The target is an immunity protein 40 domain-containing protein from Parachlamydiales, and the binder is an antibody Fv with heavy and light variable domains.

Target sequence: MIQSCIKKKILEKAVSLEKFGMNDLAWEKDAAVTLINSLMNDDIGILGGSVYKIDSNNFMPMYDNWSCNPDSKEVSKDFNFRSKTRALEYINKYPIYLDERILFSLVFTEDVD

Starting Fv: VH: QVQLVQSGAEVKKPGSSVKVSCKASGGFFNFGRLSWVRQAPGQGLEWMGWIKLSSGKTNYAQKFQGRVIITADESSNTAYMELNSLKSEDTAVYYCAKQDYQPGPNGRLQPLGALGIWGQGTMVTVSS VL: DIVLTQTPLSLPVSLGDQASISCRSSQSILNIFGTNNLHWYLQKPGQSPKLLIYKVSNRFSGVPDRFSGSGSGTDFTLKISRVEAEDLGVYFCSQKSKKYLITFGAGTKLELK

Computed backbone of the complex, before any changes:
Amino acid sequence: MIQSCIKKKILEKAVSLEKFGMNDLAWEKDAAVTLINSLMNDDIGILGGSVYKIDSNNFMPMYDNWSCNPDSKEVSKDFNFRSKTRALEYINKYPIYLDERILFSLVFTEDVD
Amino acid sequence: QVQLVQSGAEVKKPGSSVKVSCKASGGFFNFGRLSWVRQAPGQGLEWMGWIKLSSGKTNYAQKFQGRVIITADESSNTAYMELNSLKSEDTAVYYCAKQDYQPGPNGRLQPLGALGIWGQGTMVTVSS
Amino acid sequence: DIVLTQTPLSLPVSLGDQASISCRSSQSILNIFGTNNLHWYLQKPGQSPKLLIYKVSNRFSGVPDRFSGSGSGTDFTLKISRVEAEDLGVYFCSQKSKKYLITFGAGTKLELK
Repeated sequence: MIQSCIKKKILEKAVSLEKFGMNDLAWEKDAAVTLINSLMNDDIGILGGSVYKIDSNNFMPMYDNWSCNPDSKEVSKDFNFRSKTRALEYINKYPIYLDERILFSLVFTEDVD
Repeated sequence: QVQLVQSGAEVKKPGSSVKVSCKASGGFFNFGRLSWVRQAPGQGLEWMGWIKLSSGKTNYAQKFQGRVIITADESSNTAYMELNSLKSEDTAVYYCAKQDYQPGPNGRLQPLGALGIWGQGTMVTVSS
Repeated sequence: DIVLTQTPLSLPVSLGDQASISCRSSQSILNIFGTNNLHWYLQKPGQSPKLLIYKVSNRFSGVPDRFSGSGSGTDFTLKISRVEAEDLGVYFCSQKSKKYLITFGAGTKLELK
């Protein structure tokens, strides 16, 4: 209930990439980190993501990306934790310079409700 | 690369139960969801339910609620569908089908959302 | 539940014809990520269904480019630019969501005149 409300508010902070021809959502760093942490106990993993730079309505797609595939014998619970940790590490280390607007998209193992 | 092989055809009497198996090979069994879908002779596809392989959590179509039990055994990479209180209208081919993941251009797995992997089907005939 | 209505139920064609199959959903299937989990399957006589198109417009591996999908929300279309003999069979649309689970359309039989 309370966790469901937090996820809803974070999902509402998403930036739609539709006006740039993409059927996807992206988040600024703090929102992305909060979203991933809110999913930490959920049965969902993060297969990777992409980085976008927005400059005065200009879109710079596929700027950088990362991936995290399961190992061949990895239990899904272990993958879910590892992949979310990998995503947090990538996003937290990503350099964001003054006056840049950097967005992160995420590829989940299934839909987030 | 994942393959699904189902148990053989069965002939059952009304009121009995059937349990069909679906063994996976060649990939990650414990990721995604595995569905059971049936098709009566000359008819369309009818989704019965799924199991989330990581947790064992199930959802069933309302029509089958209370009659179908879907289980999975991770140690044998095998899923099962049990249908109880069989009637003649349960005569059908029963398929298992699994959610698929495919590598994108950068090697990252992408969920298709679709049933990309299907078993060969198991004919279940219910007759007196 | 969601109802998927396919039209036509039978589509007689000559080889080389263009073919178009409609799938209409009783409710919008657009999720909060802007994705429609609407898929197309082909079932040839005596075979299991095979995935053709996933998420509206993405061709599955090995599917020829004469197949294309389009649509959003409630209205979806599968098109075949030039029908070949191997394309004959029954086409099913399907939707997947956590809320509505999986449903199938009734099927469209593509058959020779």

The site centres on target strands bearing Leu47, Gly48, Gly49, Asn65 and Val107. Around them lie an acidic loop residue, Asp43, the stretch from Pro70 to Phe79, a helix carrying Lys7 and Leu11, and an acidic tail from Thr109 to Asp113. Binder residues are marked heavy or light throughout, and unmarked residues belong to the target. Numbering is sequential along each chain and follows no antibody scheme. All structures and outcomes here come from computation, with none measured by experiment. Each candidate is built from the incumbent, the best design so far, and compared with it.

## Candidate 1: heavy R108I

Heavy Arg108, in CDR-H3, lies against target Leu47, Gly48 and Ser67 and hydrogen-bonds to the backbone of Gly49 and Trp66. Binding is evaluated for heavy R108I, which is predicted to help, and the mutation is kept. The isoleucine contacts Gly48, Gly49, Asn65 and Val107, while heavy Gln110 also reaches Val107. A compact nonpolar group probably suits this glycine-rich surface well enough to outweigh the lost hydrogen bonds.

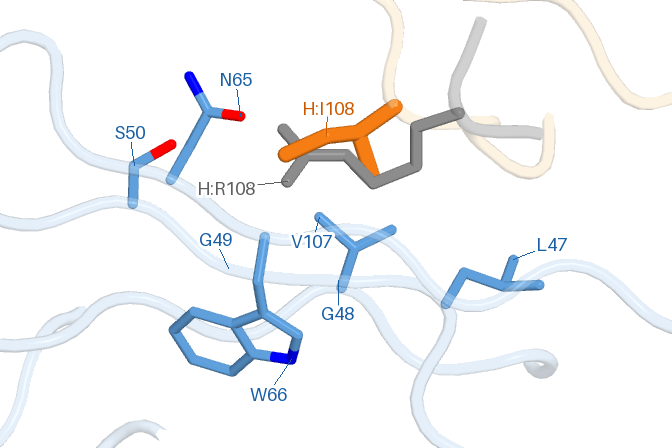
Heavy R108I, with the old side chain in gray, the new in orange, and target residues including Leu47, Gly48, Gly49 and Val107 in blue. The close-ups each come from a single predicted structure, whose polar contacts are dashed; the text follows the consensus of the predictions, so the two can differ.

## Candidate 2: heavy F28Y/N30G, light K99G

In CDR-H1, heavy Phe28 rests on target Pro70 and heavy Asn30 grazes Glu74 and Ser76; light Lys99, in CDR-L3, has no stable partner. When the three mutations are introduced into the incumbent, predicted binding improves, and all are carried forward. Heavy Tyr28 retains Pro70 and adds hydrogen bonds to the backbone of Glu74 and Ser76, whereas the glycines make only marginal contact. The new hydroxyl is a plausible contributor, although its effect is not isolated.

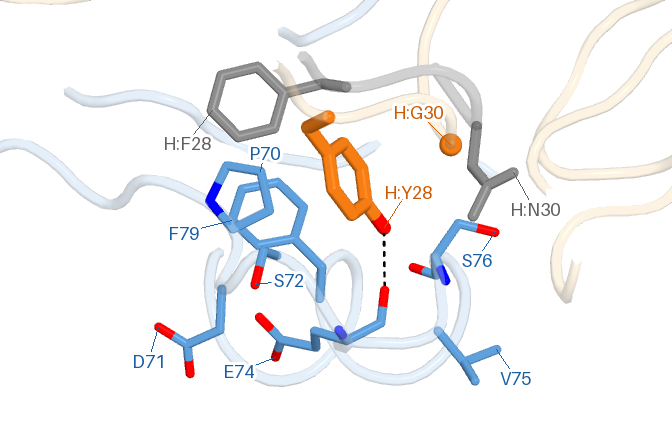
Heavy F28Y/N30G beside target Pro70, Glu74 and Ser76.

## Candidate 3: light T35I

Light Thr35, in CDR-L1, only brushes target Asn23. In silico, the T35I variant's affinity is on par with that of the incumbent, which stays. Isoleucine meets Asn23 just as faintly, suggesting that the position is too peripheral for added hydrophobicity to matter.

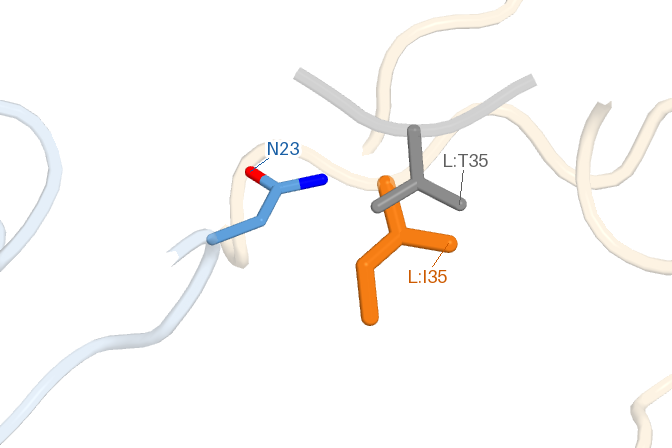
Light T35I beside target Asn23.

## Candidate 4: light I32L

Light Ile32, also in CDR-L1, contacts target Gln3. Binding is evaluated for I32L, which is predicted neither to help nor to hurt, so the incumbent stands. Leucine leans on Leu11 instead, apparently trading one helix contact for another of similar worth.

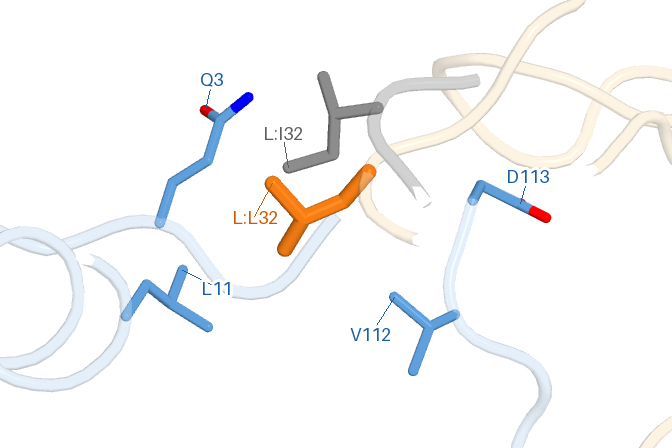
Light I32L with target Gln3, Leu11, Val112 and Asp113.

## Candidate 5: heavy I108R

Heavy Ile108 covers target Leu47, Gly48, Gly49, Asn65 and Val107. When the reversion I108R is introduced, modelled binding is greatly weakened, and isoleucine is retained. Arginine recovers its hydrogen bonds to the Gly49 and Trp66 backbone but gives up Asn65 and Val107. Those bonds may not repay the cost of stripping water from a charged group.

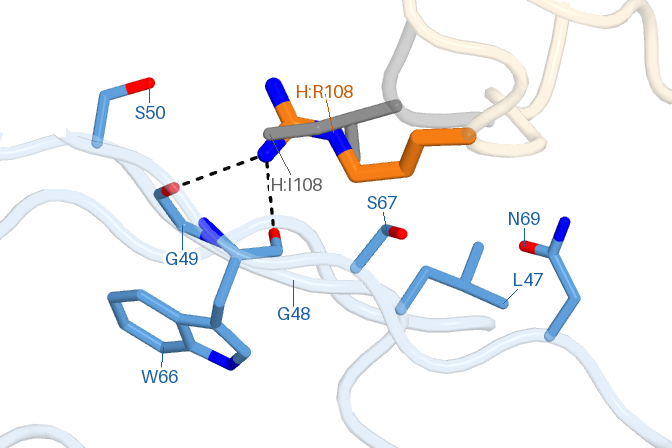
Heavy I108R with target Leu47, Gly49, Trp66 and Ser67.

## Candidate 6: light K96R/S97T

In CDR-L3, light Lys96 forms a salt bridge with target Asp111, and light Ser97 skims Asp113. The computed affinity of the K96R/S97T variant is about level with the incumbent's, and neither mutation is adopted. Arginine bridges to both Asp111 and Asp113, but heavy Gln99 loses its hydrogen bond to Asp111 and light Asn37 its bond to Val112. The gains and losses may simply cancel.

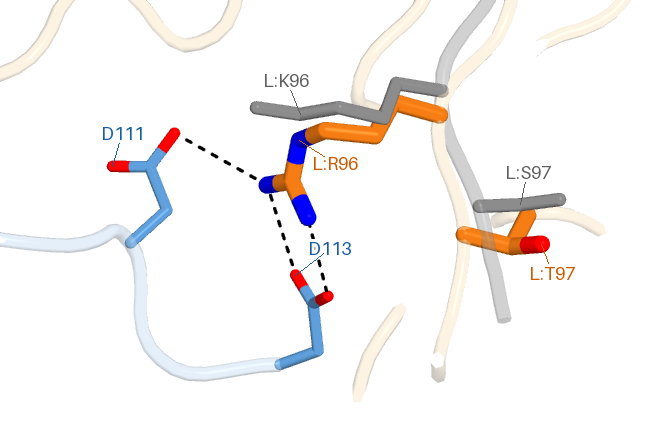
Light K96R/S97T with target Asp111 and Asp113.

## Candidate 7: heavy F31L, light I32L

Heavy Phe31, in CDR-H1, touches target Leu47, Pro70, Phe79 and Thr109, while light Ile32 meets Gln3. Binding is evaluated for the pair of leucine mutations, which helps in the prediction and gives a new incumbent. Heavy Leu31 keeps only Thr109, but heavy Tyr28 now lies against Ser72 and Glu74, and light Leu32 settles among Lys7, Leu11 and Val112. Since light I32L alone is neutral, the gain appears to need heavy F31L, by itself or in combination. The smaller side chain may let the Fv seat differently.

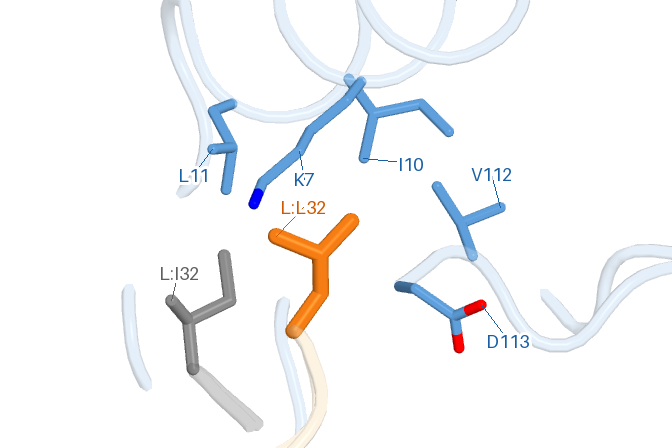
Light I32L near target Lys7, Leu11 and Val112, with the earlier binder superposed on the new pose.

## Candidate 8: heavy K52R, light S97A

Heavy Lys52, in CDR-H2, forms salt bridges with target Asp43 and Glu110 and hydrogen-bonds to the Asp43 backbone; light Ser97 scarcely reaches Asp113. When both mutations enter the incumbent, predicted binding is weakened, and they are dropped. Arginine still touches Asp43 but makes none of these polar interactions, and alanine has no lasting contact. The broad guanidinium group probably fits poorly where lysine links the acids, though the alanine could also contribute.

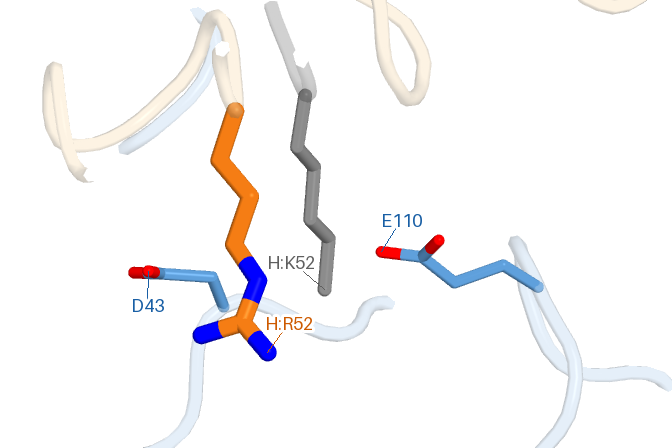
Heavy K52R with target Asp43 and Glu110.

## Candidate 9: heavy S55I/L112K

Heavy Ser55, in CDR-H2, hydrogen-bonds to target Asp43, and heavy Leu112, in CDR-H3, grazes Asp111. In silico, the S55I/L112K variant's affinity declines, leaving the incumbent in place. Isoleucine sits against Asp43 without a hydrogen bond, and lysine finds no steady partner. Replacing a hydroxyl with hydrocarbon beside a carboxylate is a likely cost, but the mutations are not tested separately.

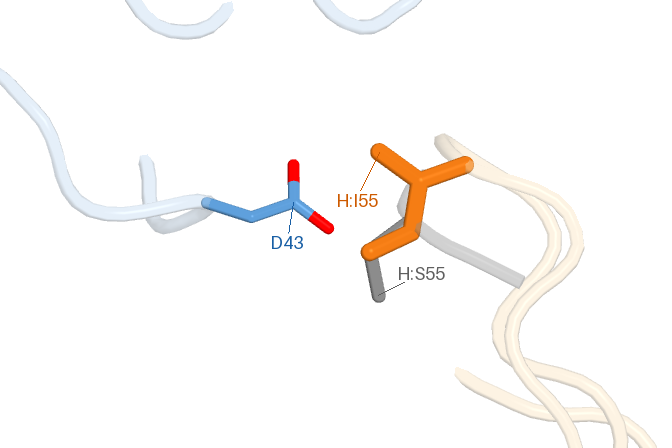
Heavy S55I beside target Asp43.

## Candidate 10: heavy Y28L/I108Y, light G99L

Heavy Tyr28 engages target Pro70, Ser72, Glu74 and Ser76, heavy Ile108 covers the central strands, and light Gly99 has no regular contact. Binding is evaluated for the triple mutant, and the predicted loss is large, so it is discarded. Heavy Leu28 holds only Pro70. Heavy Tyr108 gains Ser67 and a hydrogen bond to Ser50 but leaves Leu47, Gly49 and Asn65, while light Leu99 remains unengaged. Disturbing both heavy-chain patches at once could explain the size of the drop.

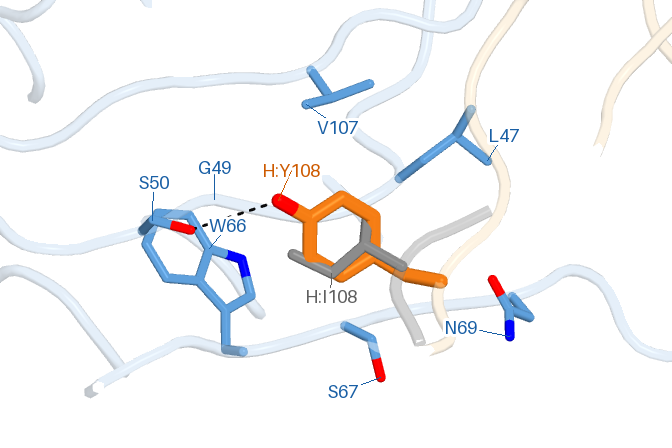
Heavy I108Y with target Leu47, Ser50, Ser67 and Val107.

## Candidate 11: heavy Y28N/I108L

Heavy Tyr28 hydrogen-bonds to target Glu74 and Ser76, and the contacts of heavy Ile108 include Leu47 and Val107. When Y28N/I108L is introduced, computed binding is much weaker, and the incumbent remains. Asparagine retains only Pro70, while leucine shifts toward Ser67 and away from Leu47 and Val107. Polarity without tyrosine's reach, or hydrophobicity without isoleucine's branching, may be insufficient; their shares of the loss are unknown.

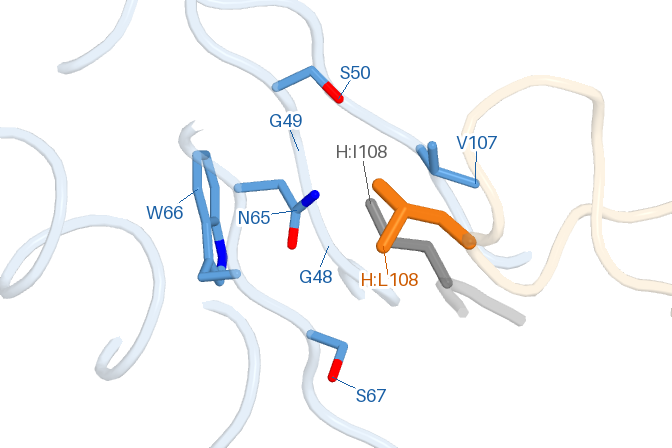
Heavy I108L with target Gly48, Gly49, Asn65, Ser67 and Val107.

## Candidate 12: heavy I108R

The reversion recurs in the incumbent from candidate 7, where heavy Ile108 still spans target Leu47, Gly48, Gly49, Asn65 and Val107. In silico, the I108R variant's affinity falls, and it is set aside. Arginine again bonds to the target backbone, but both it and heavy Gln110 lack contact with Val107. Agreement across backgrounds supports a preference for nonpolar packing here.

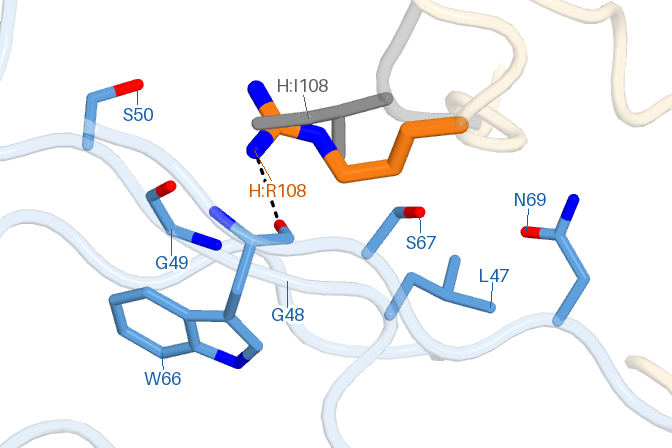
Heavy I108R with target Gly48, Gly49, Trp66 and Ser67.

## Candidate 13: heavy Y101P/L109W, light L32F

In CDR-H3, heavy Tyr101 and heavy Leu109 both contact target Leu47, and the tyrosine also lies on Thr109 and bonds to its backbone. Light Leu32 meets Lys7, Leu11 and Val112. Binding is evaluated for the three mutations, which together are predicted to hurt severely and are rejected. Proline disengages, tryptophan makes only glancing contacts, and phenylalanine keeps Leu11 alone. Poorer coverage of Leu47 and Thr109 probably matters, and the larger rings seem unable to compensate.

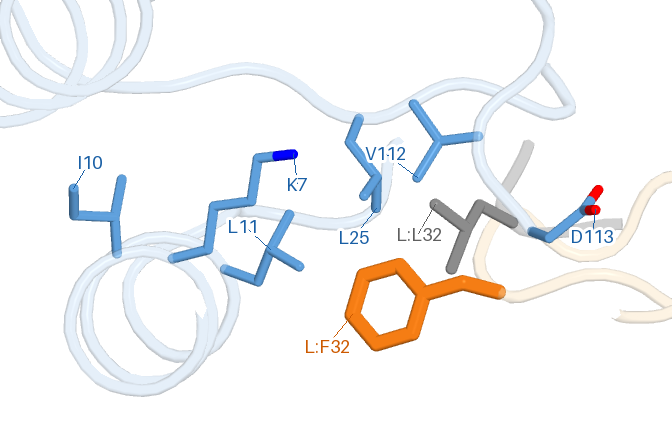
Light L32F with target Lys7, Leu11 and Val112.

## Candidate 14: heavy G30A

Heavy Gly30 hydrogen-bonds through its backbone to target Ser76. When G30A is introduced, predicted binding is essentially unchanged, and glycine stays. Alanine rests against Ser76 and heavy Leu31 gains Pro70 and Phe79, while heavy Tyr28 loses Ser72 and Glu74. The loop appears to redistribute its contacts without net benefit.

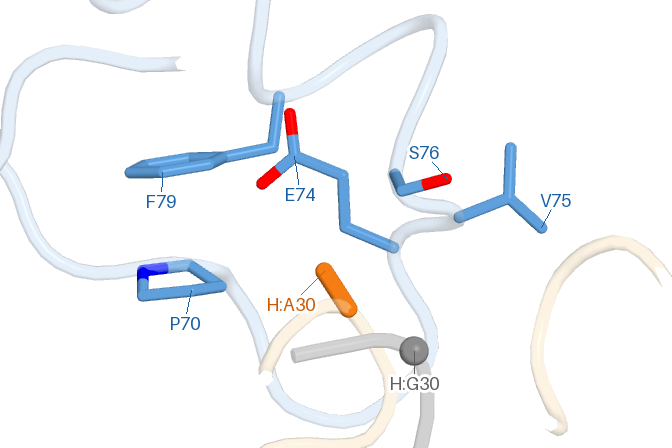
Heavy G30A with target Pro70, Glu74, Ser76 and Phe79.

## Candidate 15: heavy Q110I, light G34T/Y100I

Heavy Gln110 contacts target Val107, light Gly34 brushes Asn23, and light Tyr100, in CDR-L3, lies against Gln3. The variant's modelled affinity declines relative to the incumbent, which is retained. Heavy Ile110 keeps Val107 and light Thr34 stays marginal, but light Ile100 loses Gln3. Light Leu32 also parts from Lys7 and Val112, so altered seating of the light chain is one possible cause.

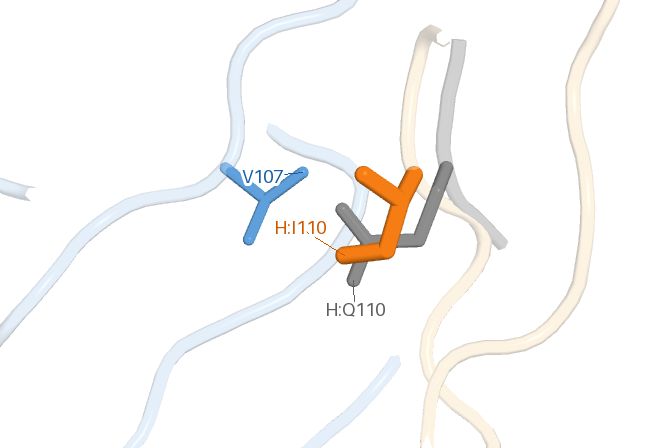
Heavy Q110I beside target Val107.

## Candidate 16: heavy L53I, light S97A/Y100G

Heavy Leu53, in CDR-H2, has no persistent contact, light Ser97 skims target Asp113, and light Tyr100 touches Gln3. Binding is evaluated for the combination, which has no clear predicted effect and is not kept. All the new residues meet the target only faintly, and heavy Gly113 gains a backbone hydrogen bond to Asp111. The Gln3 contact thus seems dispensable, and the tolerance of light S97A here points toward heavy K52R as the liability in candidate 8.

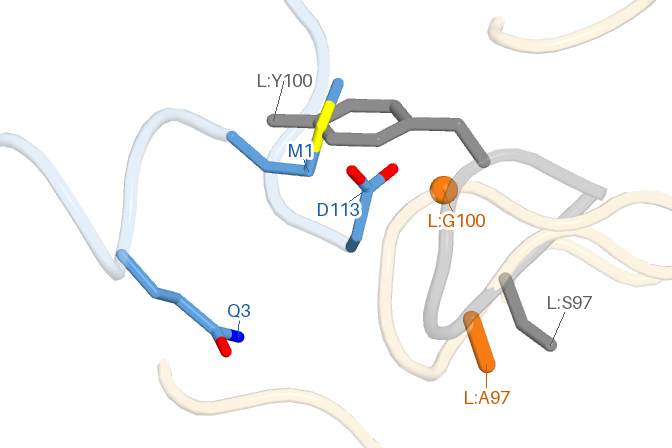
Light S97A/Y100G with target Met1, Gln3 and Asp113.

## Candidate 17: heavy L31T, light G99S

Heavy Leu31 rests on target Thr109, and light Gly99 has no consistent partner. When both mutations are introduced, binding is predicted to weaken, and neither is adopted. Threonine only grazes Pro70 and Thr109, serine hardly reaches Asp113, and heavy Lys52 loses its salt bridge to Glu110. Threonine may be too short to support this region, although the serine's part is unresolved.

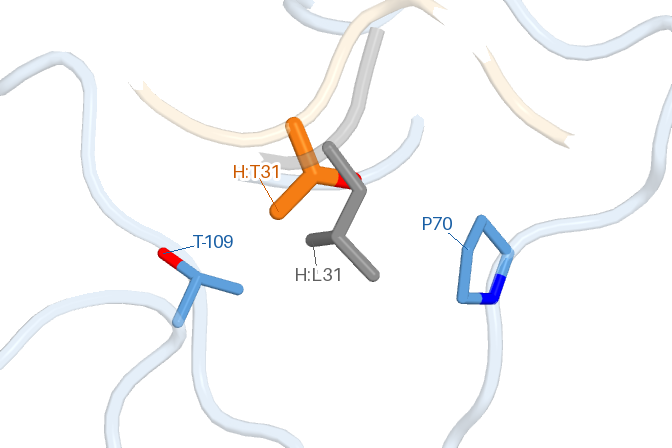
Heavy L31T with target Pro70 and Thr109.

## The resulting design

The best design overall is candidate 7, which carries heavy F28Y/N30G/F31L/R108I and light I32L/K99G. It is predicted to bind far better than the starting Fv, and its interface is modelled with confidence.

Final Fv: VH: QVQLVQSGAEVKKPGSSVKVSCKASGGYFGLGRLSWVRQAPGQGLEWMGWIKLSSGKTNYAQKFQGRVIITADESSNTAYMELNSLKSEDTAVYYCAKQDYQPGPNGILQPLGALGIWGQGTMVTVSS VL: DIVLTQTPLSLPVSLGDQASISCRSSQSILNLFGTNNLHWYLQKPGQSPKLLIYKVSNRFSGVPDRFSGSGSGTDFTLKISRVEAEDLGVYFCSQKSKGYLITFGAGTKLELK

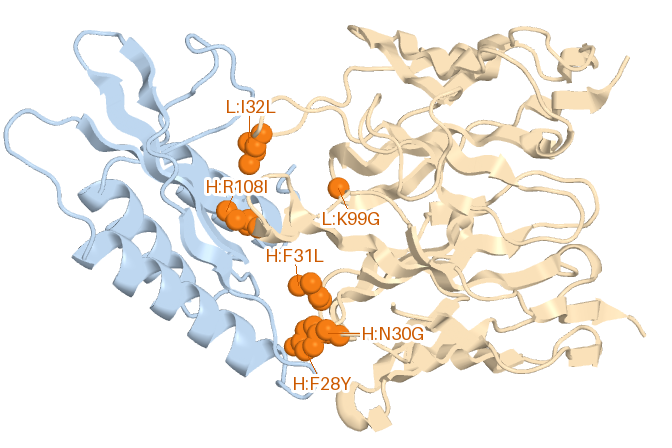
The final complex, with the target in pale blue, the binder in pale orange, and side chains that differ from the start as orange spheres.

The predictions favor a nonpolar centre surrounded by well-placed polar contacts. The firmest preference is for isoleucine over arginine at heavy position 108, covering target Leu47, Gly48, Gly49 and Val107. The other preferences rest mainly on combined mutations and are less certain. Heavy Tyr101 and heavy Leu109 complete the cover of Leu47, and heavy Tyr28 offers a ring to Pro70 while hydrogen-bonding to Glu74 and Ser76. Medium-sized aliphatic side chains suit heavy position 31, against Thr109, and light position 32, against Lys7, Leu11 and Val112. Around Asp43 and Glu110, the favored arrangement is lysine at heavy position 52 with a small hydrogen-bond donor at heavy position 55.

The same predictions argue against shortening heavy Tyr28, replacing heavy Tyr101 with proline, or putting large rings in place of the aliphatic contacts. Even conservative exchanges, such as heavy K52R and heavy I108L, appear only in candidates with weaker computed binding. Extra hydrophobicity near Asn23 and an added salt bridge to Asp113 bring no evident gain, so the predictions favor a close fit at the central strands over further contacts at the rim.